# Designing a minibinder against a cytidyltransferase-like protein

The target is a cytidyltransferase-like domain-containing protein from Spirochaetota.

Target sequence: MKTVLVFGTFDNLHPGHRWFLKKASLYGDRLVAVVSRDAFVQDIKGYTPAQNEVTRITELEFSGLVDTAILADKTIRTYGVIRKIKPDAICLGHDQLSLLNDLQSWLAQSDEISLELYVLPPWKRRKFSSTKRNRVRNKVLDSPGICFR

Starting binder: MDEKKFKKLMKALVKAVAKKNTSFEDFVELVQKFLKVFKKLKPKFSKKLRKAIRKFMRLVIRIYDKQKKGEPDEKDIEELQKVFEKIMKVLS

In silico complex, binder last:
């Protein structure tokens, strides 16, 4: 059984979130979402989410888009959730390049952890690319995620 | 039985928000335990019951959040009791 891990705020679920979660689920049998803490969003991104962290977890669980939603680690860059969940793959959004860099550095120092790391294309940008009229599979977004080891 | 555990977790959630000193860590743990059991029982619940349970959880979380902000709302507590009784009657 392959476990896929994703990270995000997932505030006020919208079509972009739904597309991302459905695409990520194709990389394994079980999808676990790590939900950003309110403090992280406030301190690092400079805004307050519309829904608090417990609500965002609960709404994800009720949506049926993930198998499990859990709260992120209290301390950034510790990645305790990766050691606990032991995913086979991590899927990141195109706008999570800072997280990609942090995670690659952390994985380089964690030689006992073996997992595949993917960056998925954007829903809107992918849709833009797939507006070419002669593409048979333009709506399926058949571009595979880029594997980063 | 999972249904008996589910009822106990609902009661524990109500108790947790009735107390003004429930820590965030304890509250989150309780919510996560509840959601785990809910997931197991979800296929057995009607659409109407699942909607009521979702409303129950929204109220629990809202009451907790308002208490931490020092802004309790008695209408939320009254509505929570109403929804709780409705769910328990269906599950009995």
């Amino acid at each position: 059984m392959k476990t896929v891990l994703v990270f995000g705020t997932f505030d006020n679920l919208h079509p972009g979130h739904r597309w991302f979660l459905k695409k990520a689920s194709l990389y394994g049998d079980r999808l676990v979402a790590v939900v950003s803490r309110d403090a992280f969003v406030q301190d690092i991104k400079g805004y307050t989410p519309a829904q608090n962290e417990v609500t965002r977890i609960t709404e994800l669980e009720f949506s049926g888009l993930v198998d499990t939603a859990i709260l992120a680690d209290k301390t950034i860059r510790t990645y305790g959730v990766i050691r606990k969940i032991k995913p086979d793959a991590i899927c990141l959004g195109h706008d999570q390049l800072s997280l990609l860099n942090d995670l690659q550095s952390w994985l380089a120092q964690s030689d006992e952890i073996s997992l595949e790391l993917y960056v998925l294309p954007p829903w809107k940008r992918r849709k833009f690319s797939s507006t070419k009229r002669n593409r048979v599979r333009n709506k399926v977004l058949d571009s595979p995620g880029i594997c980063f080891r | 039985m999972d249904e008996k555990k589910f009822k106990k977790l609902m009661k524990a959630l109500v108790k947790a928000v009735a107390k003004k000193n429930t820590s965030f860590e304890d509250f989150v743990e309780l919510v996560q335990k509840f959601l785990k059991v809910f997931k197991k029982l979800k296929p057995k619940f009607s659409k109407k019951l699942r909607k009521a349970i979702r409303k129950f959880m929204r109220l629990v979380i809202r009451i907790y959040d308002k208490q931490k902000k020092g802004e309790p709302d008695e209408k939320d507590i009254e509505e929570l009791q109403k929804v709780f009784e409705k769910i328990m009657k269906v599950l009995s």

All structures and binding effects described here are predicted by computation, and none has been measured.

## Polar contacts and the edges of the interface

What does K39V do in the binder's helix 2, where the lysine hydrogen-bonds to the backbone of target D67?

Result: Computed binding goes down sharply, and the starting binder remains the working design. V39 only grazes target E61 and D67. Valine is short and has no side-chain donor, so the lost hydrogen bond is a likely cause.

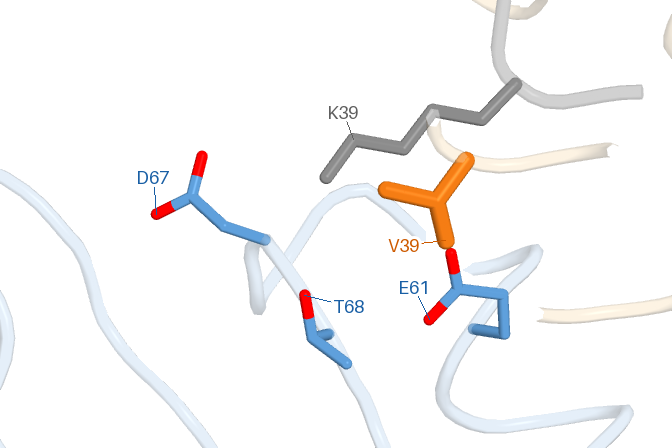
K39V beside target E61, D67 and T68, with the old side chain gray, the new one orange and target residues blue. In every panel, a dashed line is a polar contact in that particular model; a bond that most other predictions lack is treated as absent in the text.

In helix 3, binder R54 forms a salt bridge with target E59 and rests against target F62. How does R54H fare?

Result: The calculation favors it, and this mutant becomes the working design. H54 hydrogen-bonds to E59 and still lies against F62, while binder K39 gains a hydrogen bond to target T68. A compact ring with polar nitrogens may suit a spot between a carboxylate and an aromatic side chain.

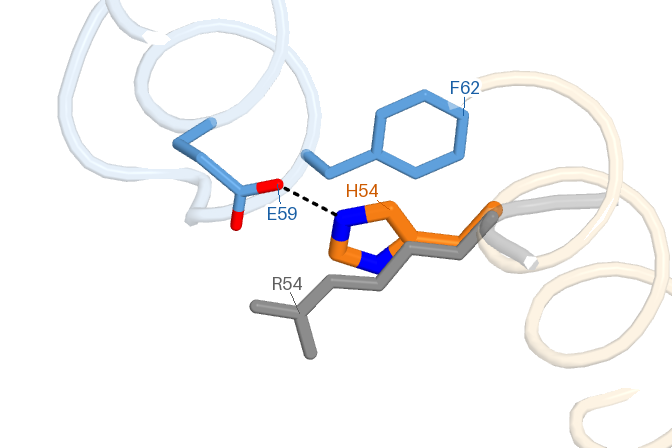
R54H with target E59 and F62.

Binder F27, in helix 2, brushes target V54, and binder D65, in helix 3, brushes target N52. What happens when F27S and D65N come together?

Result: The pair is strongly disfavored by the calculation and is dropped. N65 hydrogen-bonds to N52, but S27 has no lasting target contact. Binder V28, Q32 and L35 gain packing, while F24 loses target V54 and K39 loses its bond to target T68. Removing a large ring may unsettle helix 2, though neither substitution is tested alone.

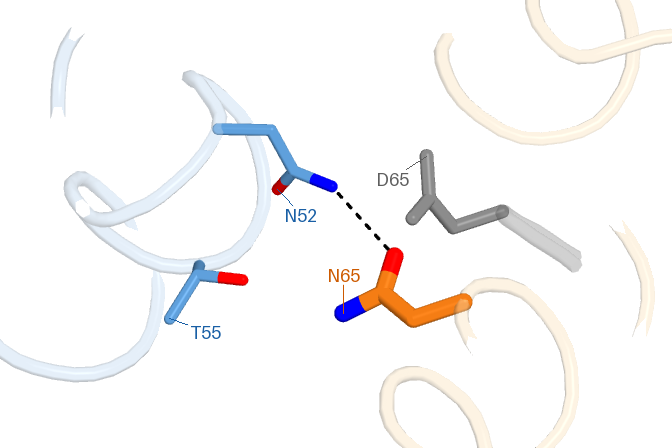
D65N with target N52 and T55.

Binder A52, in helix 3, makes no lasting contact with the target. Does A52R make a difference?

Result: Computed binding is essentially unchanged, so the alanine stays. R52 does not engage the target either, which probably leaves its charge with little to act on.

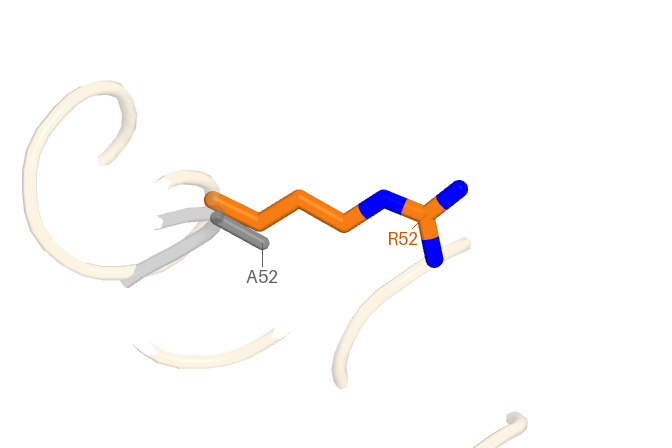
A52R, with no target residue near enough to draw.

What about R58Q, at the helix 3 arginine that forms a salt bridge with target E59?

Result: Computed binding goes down, and R58 is retained. Q58 still hydrogen-bonds to E59, but it is neutral. With binder position 54 now a histidine, R58 supplies the remaining salt bridge to this glutamate, and a hydrogen bond appears to be a poorer replacement.

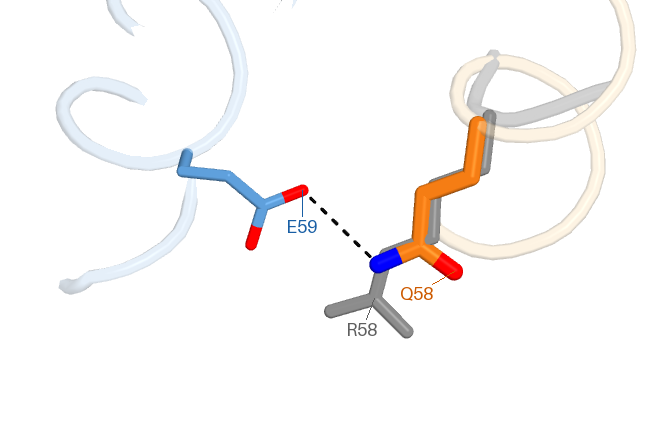
R58Q with target E59.

## Helix 2 and the surface around target L71

Binder F24 sits against target E53, V54 and L71. What follows from F24M?

Result: The calculation has no real preference, and the working design keeps F24. M24 makes no persistent target contact, and binder K39 loses its hydrogen bonds to target D67 and T68. Meanwhile, binder V28, Q32 and L35 settle against target V54, L71 and I57, respectively. Those gains may offset the losses.

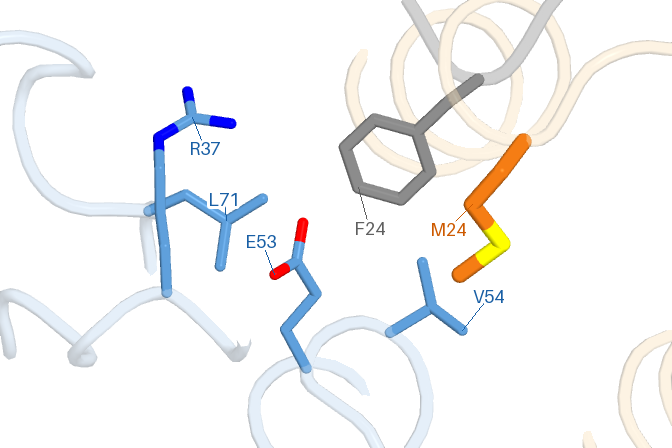
F24M with target R37, E53, V54 and L71.

Farther along helix 2, binder Q32 lightly touches target I57, A69, I70 and L71. How does the calculation treat Q32H?

Result: It disfavors the mutant heavily, so the substitution is discarded. H32 makes the same faint contacts, which leaves the size of the drop unexplained.

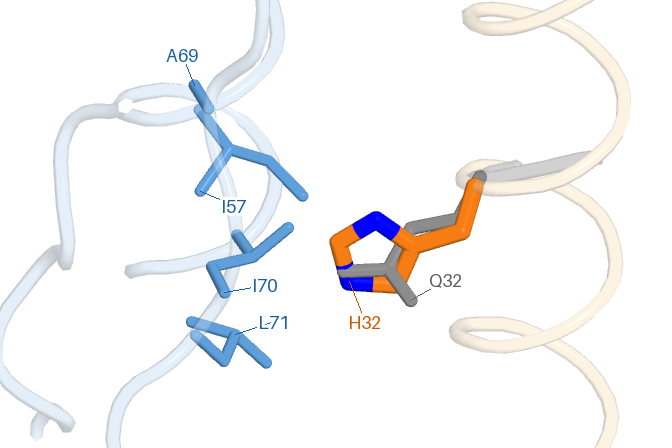
Q32H with target I57, A69, I70 and L71.

And what does Q32S do at that same lightly touching glutamine?

Result: Computed binding falls steeply here too, and Q32 stays. Serine keeps no stable contact with the target. Taken together, the two mutants suggest that the site suits a long, flexible polar side chain, which neither a rigid ring nor a short hydroxyl provides.

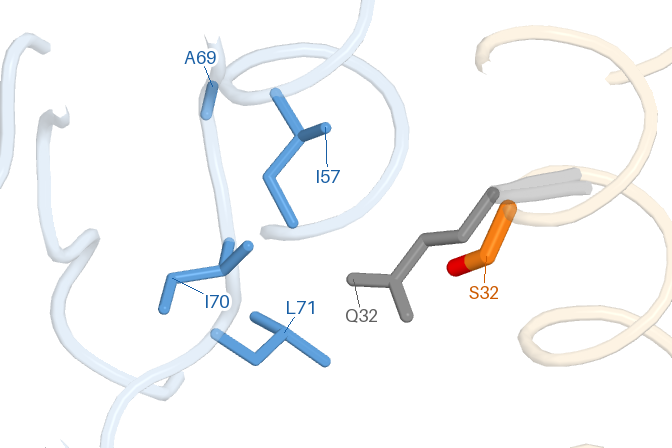
Q32S with target I57, A69, I70 and L71.

One helical turn back, binder V28 only skims target V54 and L71 in the working design. What is the effect of V28Y?

Result: Computed binding goes up, and Y28 joins H54 in the working design. The tyrosine lies against target I57 and L71 and hydrogen-bonds to the L71 backbone. Binder Q32 gains a hydrogen bond to the backbone of target A69, and binder K39 shifts its packing from target D67 to E61. Tyrosine probably spans a gap that valine leaves open, covering hydrophobic side chains while offering a polar group to the strand's backbone.

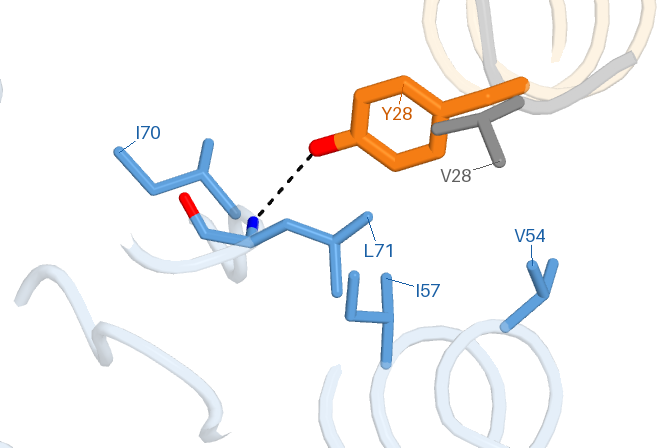
V28Y with target V54, I57, I70 and L71.

## Along the target helix from V54 to F62

Binder K19 lies in a loop with no regular target contact, while binder I61, in helix 3, meets target V54, T55 and T58. How do K19S and I61V fare together?

Result: The pair is favored by the calculation, and both are carried forward. S19 remains clear of the target. V61 keeps V54 and T55 but gives up T58, and binder L35 gains contact with target F62. The smaller valine may let the helices seat more closely, but the gain cannot be assigned to either substitution.

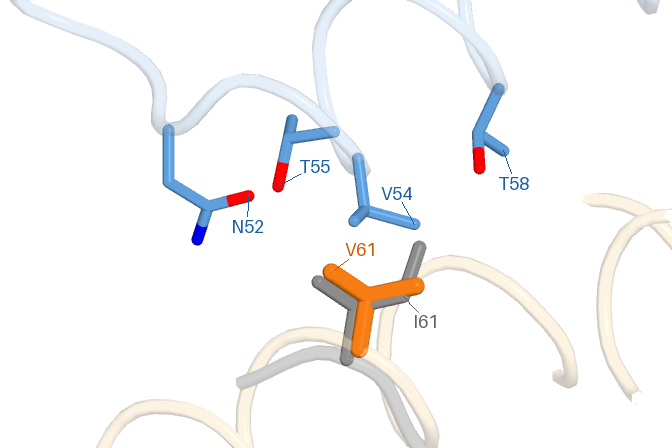
I61V with target N52, V54, T55 and T58.

Binder I53, in helix 3, leans on target F62. What does the same shortening, I53V, do here?

Result: Computed binding holds about level, and I53 is kept. V53 still reaches F62, although binder K39 loses its packing against target E61. The isoleucine's extra carbon seems to matter little.

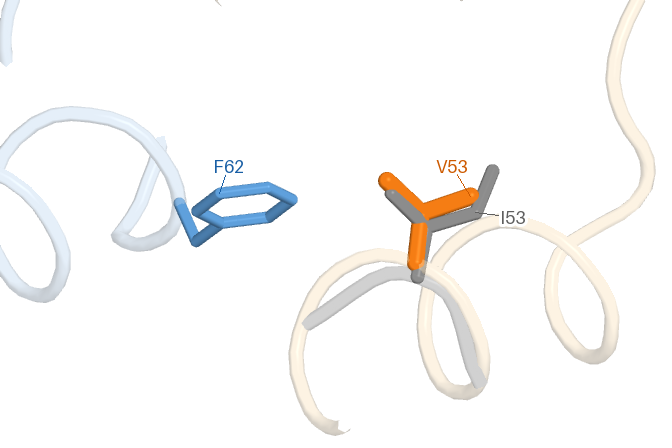
I53V with target F62.

In helix 2, binder K42 just reaches target G64. Does K42R change anything?

Result: The calculation rates the two about equally, so the working design stands. R42 grazes target E61 without forming a salt bridge, and binder L35 loses its contact with target F62. Exchanging one positive side chain for another probably counts for little at such a peripheral site.

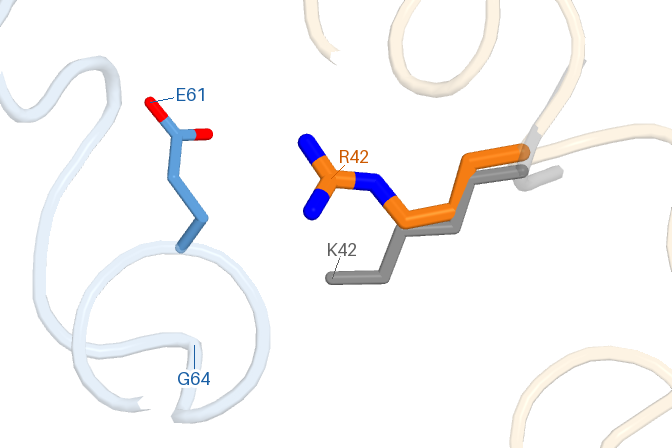
K42R with target E61 and G64.

Binder L35, in the middle of helix 2, nestles against target E61 and F62. What happens with L35E?

Result: The mutant is strongly disfavored by the calculation and is set aside. It cannot be placed reliably on the target, so its contacts are unknown. In the earlier arrangement, the new carboxylate would sit near the negative E61 and the nonpolar F62, which plausibly brings both repulsion and a cost for shedding water.

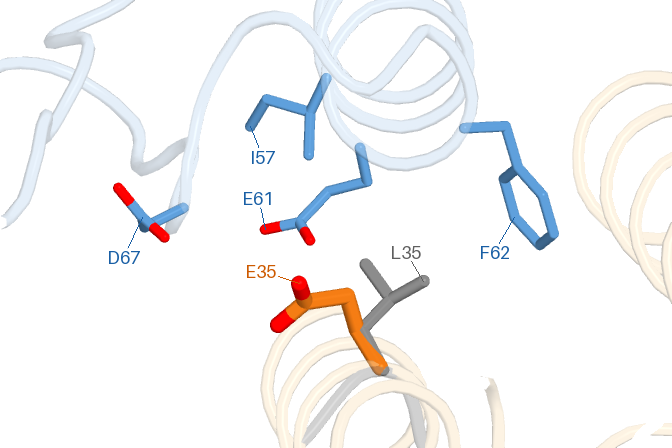
L35E laid onto the earlier design's pose, with target I57, E61, F62 and D67.

## Aromatic and hydrophobic positions on both helices

Binder Y28 covers target I57 and L71 and bonds to the L71 backbone, while binder M57, in helix 3, touches target F62. What do Y28W and M57S do together?

Result: Computed binding goes down by a wide margin, and neither is adopted. W28 contacts target V54, I57 and L71 but lacks the backbone hydrogen bond, and S57 still touches F62. Binder F24 loses target E53 and L71, and binder E25 loses its salt bridge with target K74. The bulkier ring may displace this end of helix 2, though the smaller, polar serine could also be responsible.

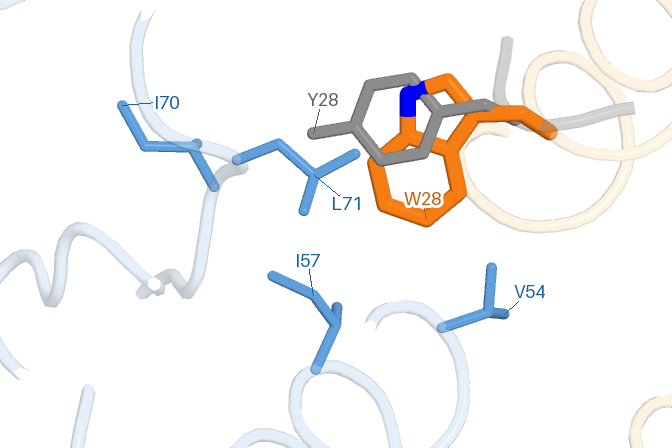
Y28W with target V54, I57, I70 and L71.

Binder F27 makes glancing contact with target V54, and binder I53 rests on target F62. How does F27L fare alongside I53R?

Result: The calculation strongly disfavors this mutant, and the working design is unchanged. No dependable bound arrangement emerges. A charge in the nonpolar cluster around F62 could be costly, as could losing the ring at binder position 27, and this pair cannot separate the two.

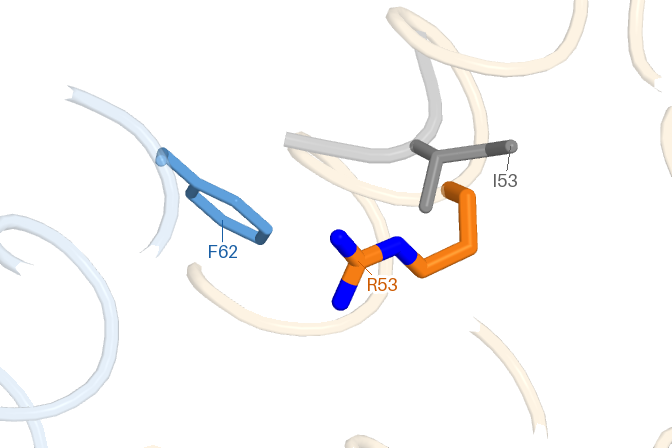
I53R with target F62.

What if those same binder residues, by target V54 and F62, undergo F27Y and I53F instead?

Result: Computed binding scarcely moves, so F27 and I53 remain. Y27 sits more fully against V54 and F53 meets F62, while binder L35 loses its F62 contact. This fits a preference for an aromatic residue at 27 and a nonpolar one at 53, although opposing effects could be cancelling.

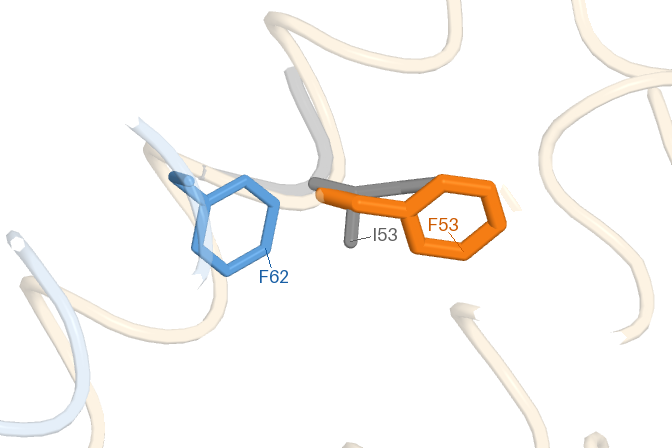
I53F with target F62.

What does F24L do to the binder ring that lies against target E53, V54 and L71?

Result: Computed binding goes down, and F24 stays. L24 only brushes E53 and V54 and no longer reaches L71. Lost packing alone is an incomplete explanation, since methionine also loses it without a penalty. That mutant, however, has V28 and gains contacts elsewhere, whereas no such compensation appears here.

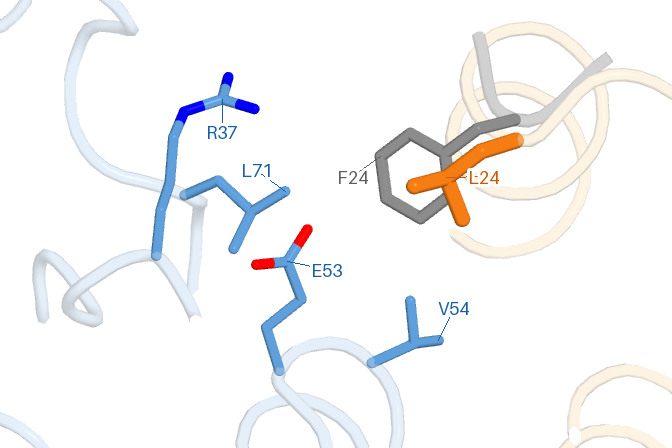
F24L with target R37, E53, V54 and L71.

## What the target wants from a binder

The best design overall carries K19S, V28Y, R54H and I61V. Its computed binding is far better than that of the starting binder, and its interface is predicted with confidence.

Final binder: MDEKKFKKLMKALVKAVASKNTSFEDFYELVQKFLKVFKKLKPKFSKKLRKAIHKFMRLVVRIYDKQKKGEPDEKDIEELQKVFEKIMKVLS

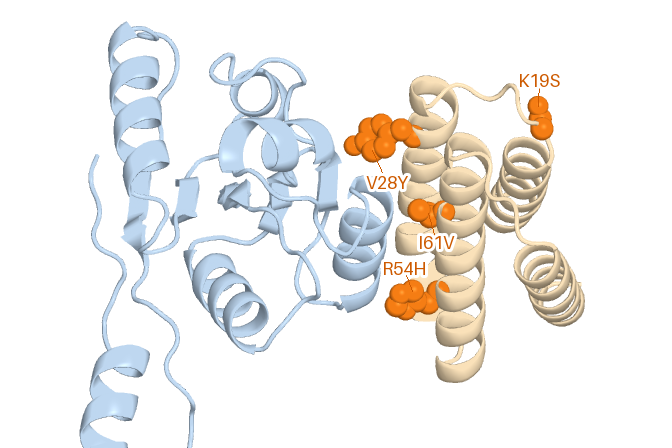
The final complex, with the target pale blue, the binder pale orange and the side chains that differ from the start as orange spheres.

The predictions favor nonpolar cover over the target's hydrophobic surface. Binder L35, F38, I53 and M57 gather around target F62, and position 53 appears tolerant of different nonpolar sizes. Binder F24, V31 and V61 meet target V54. Tyrosine is favored at binder position 28, where it covers target I57 and L71 and also bonds to the backbone.

Around these patches, the predictions favor polar side chains with the right reach. Binder Q32 bonds to the backbone of target A69. Binder K39 bonds to the D67 backbone and T68 of the target and forms a salt bridge with its E61. Target E59 is best served by histidine at binder position 54 and arginine at 58, while binder E25 pairs with target K74. Binder positions 42 and 52 seem to matter little.

The calculation argues against glutamate at binder position 35, valine at 39, histidine or serine at 32, glutamine at 58 and, with Y28 present, leucine at 24. Losing the aromatic ring at 27, or introducing W28, R53 or S57, also looks risky, although that evidence comes only from paired substitutions.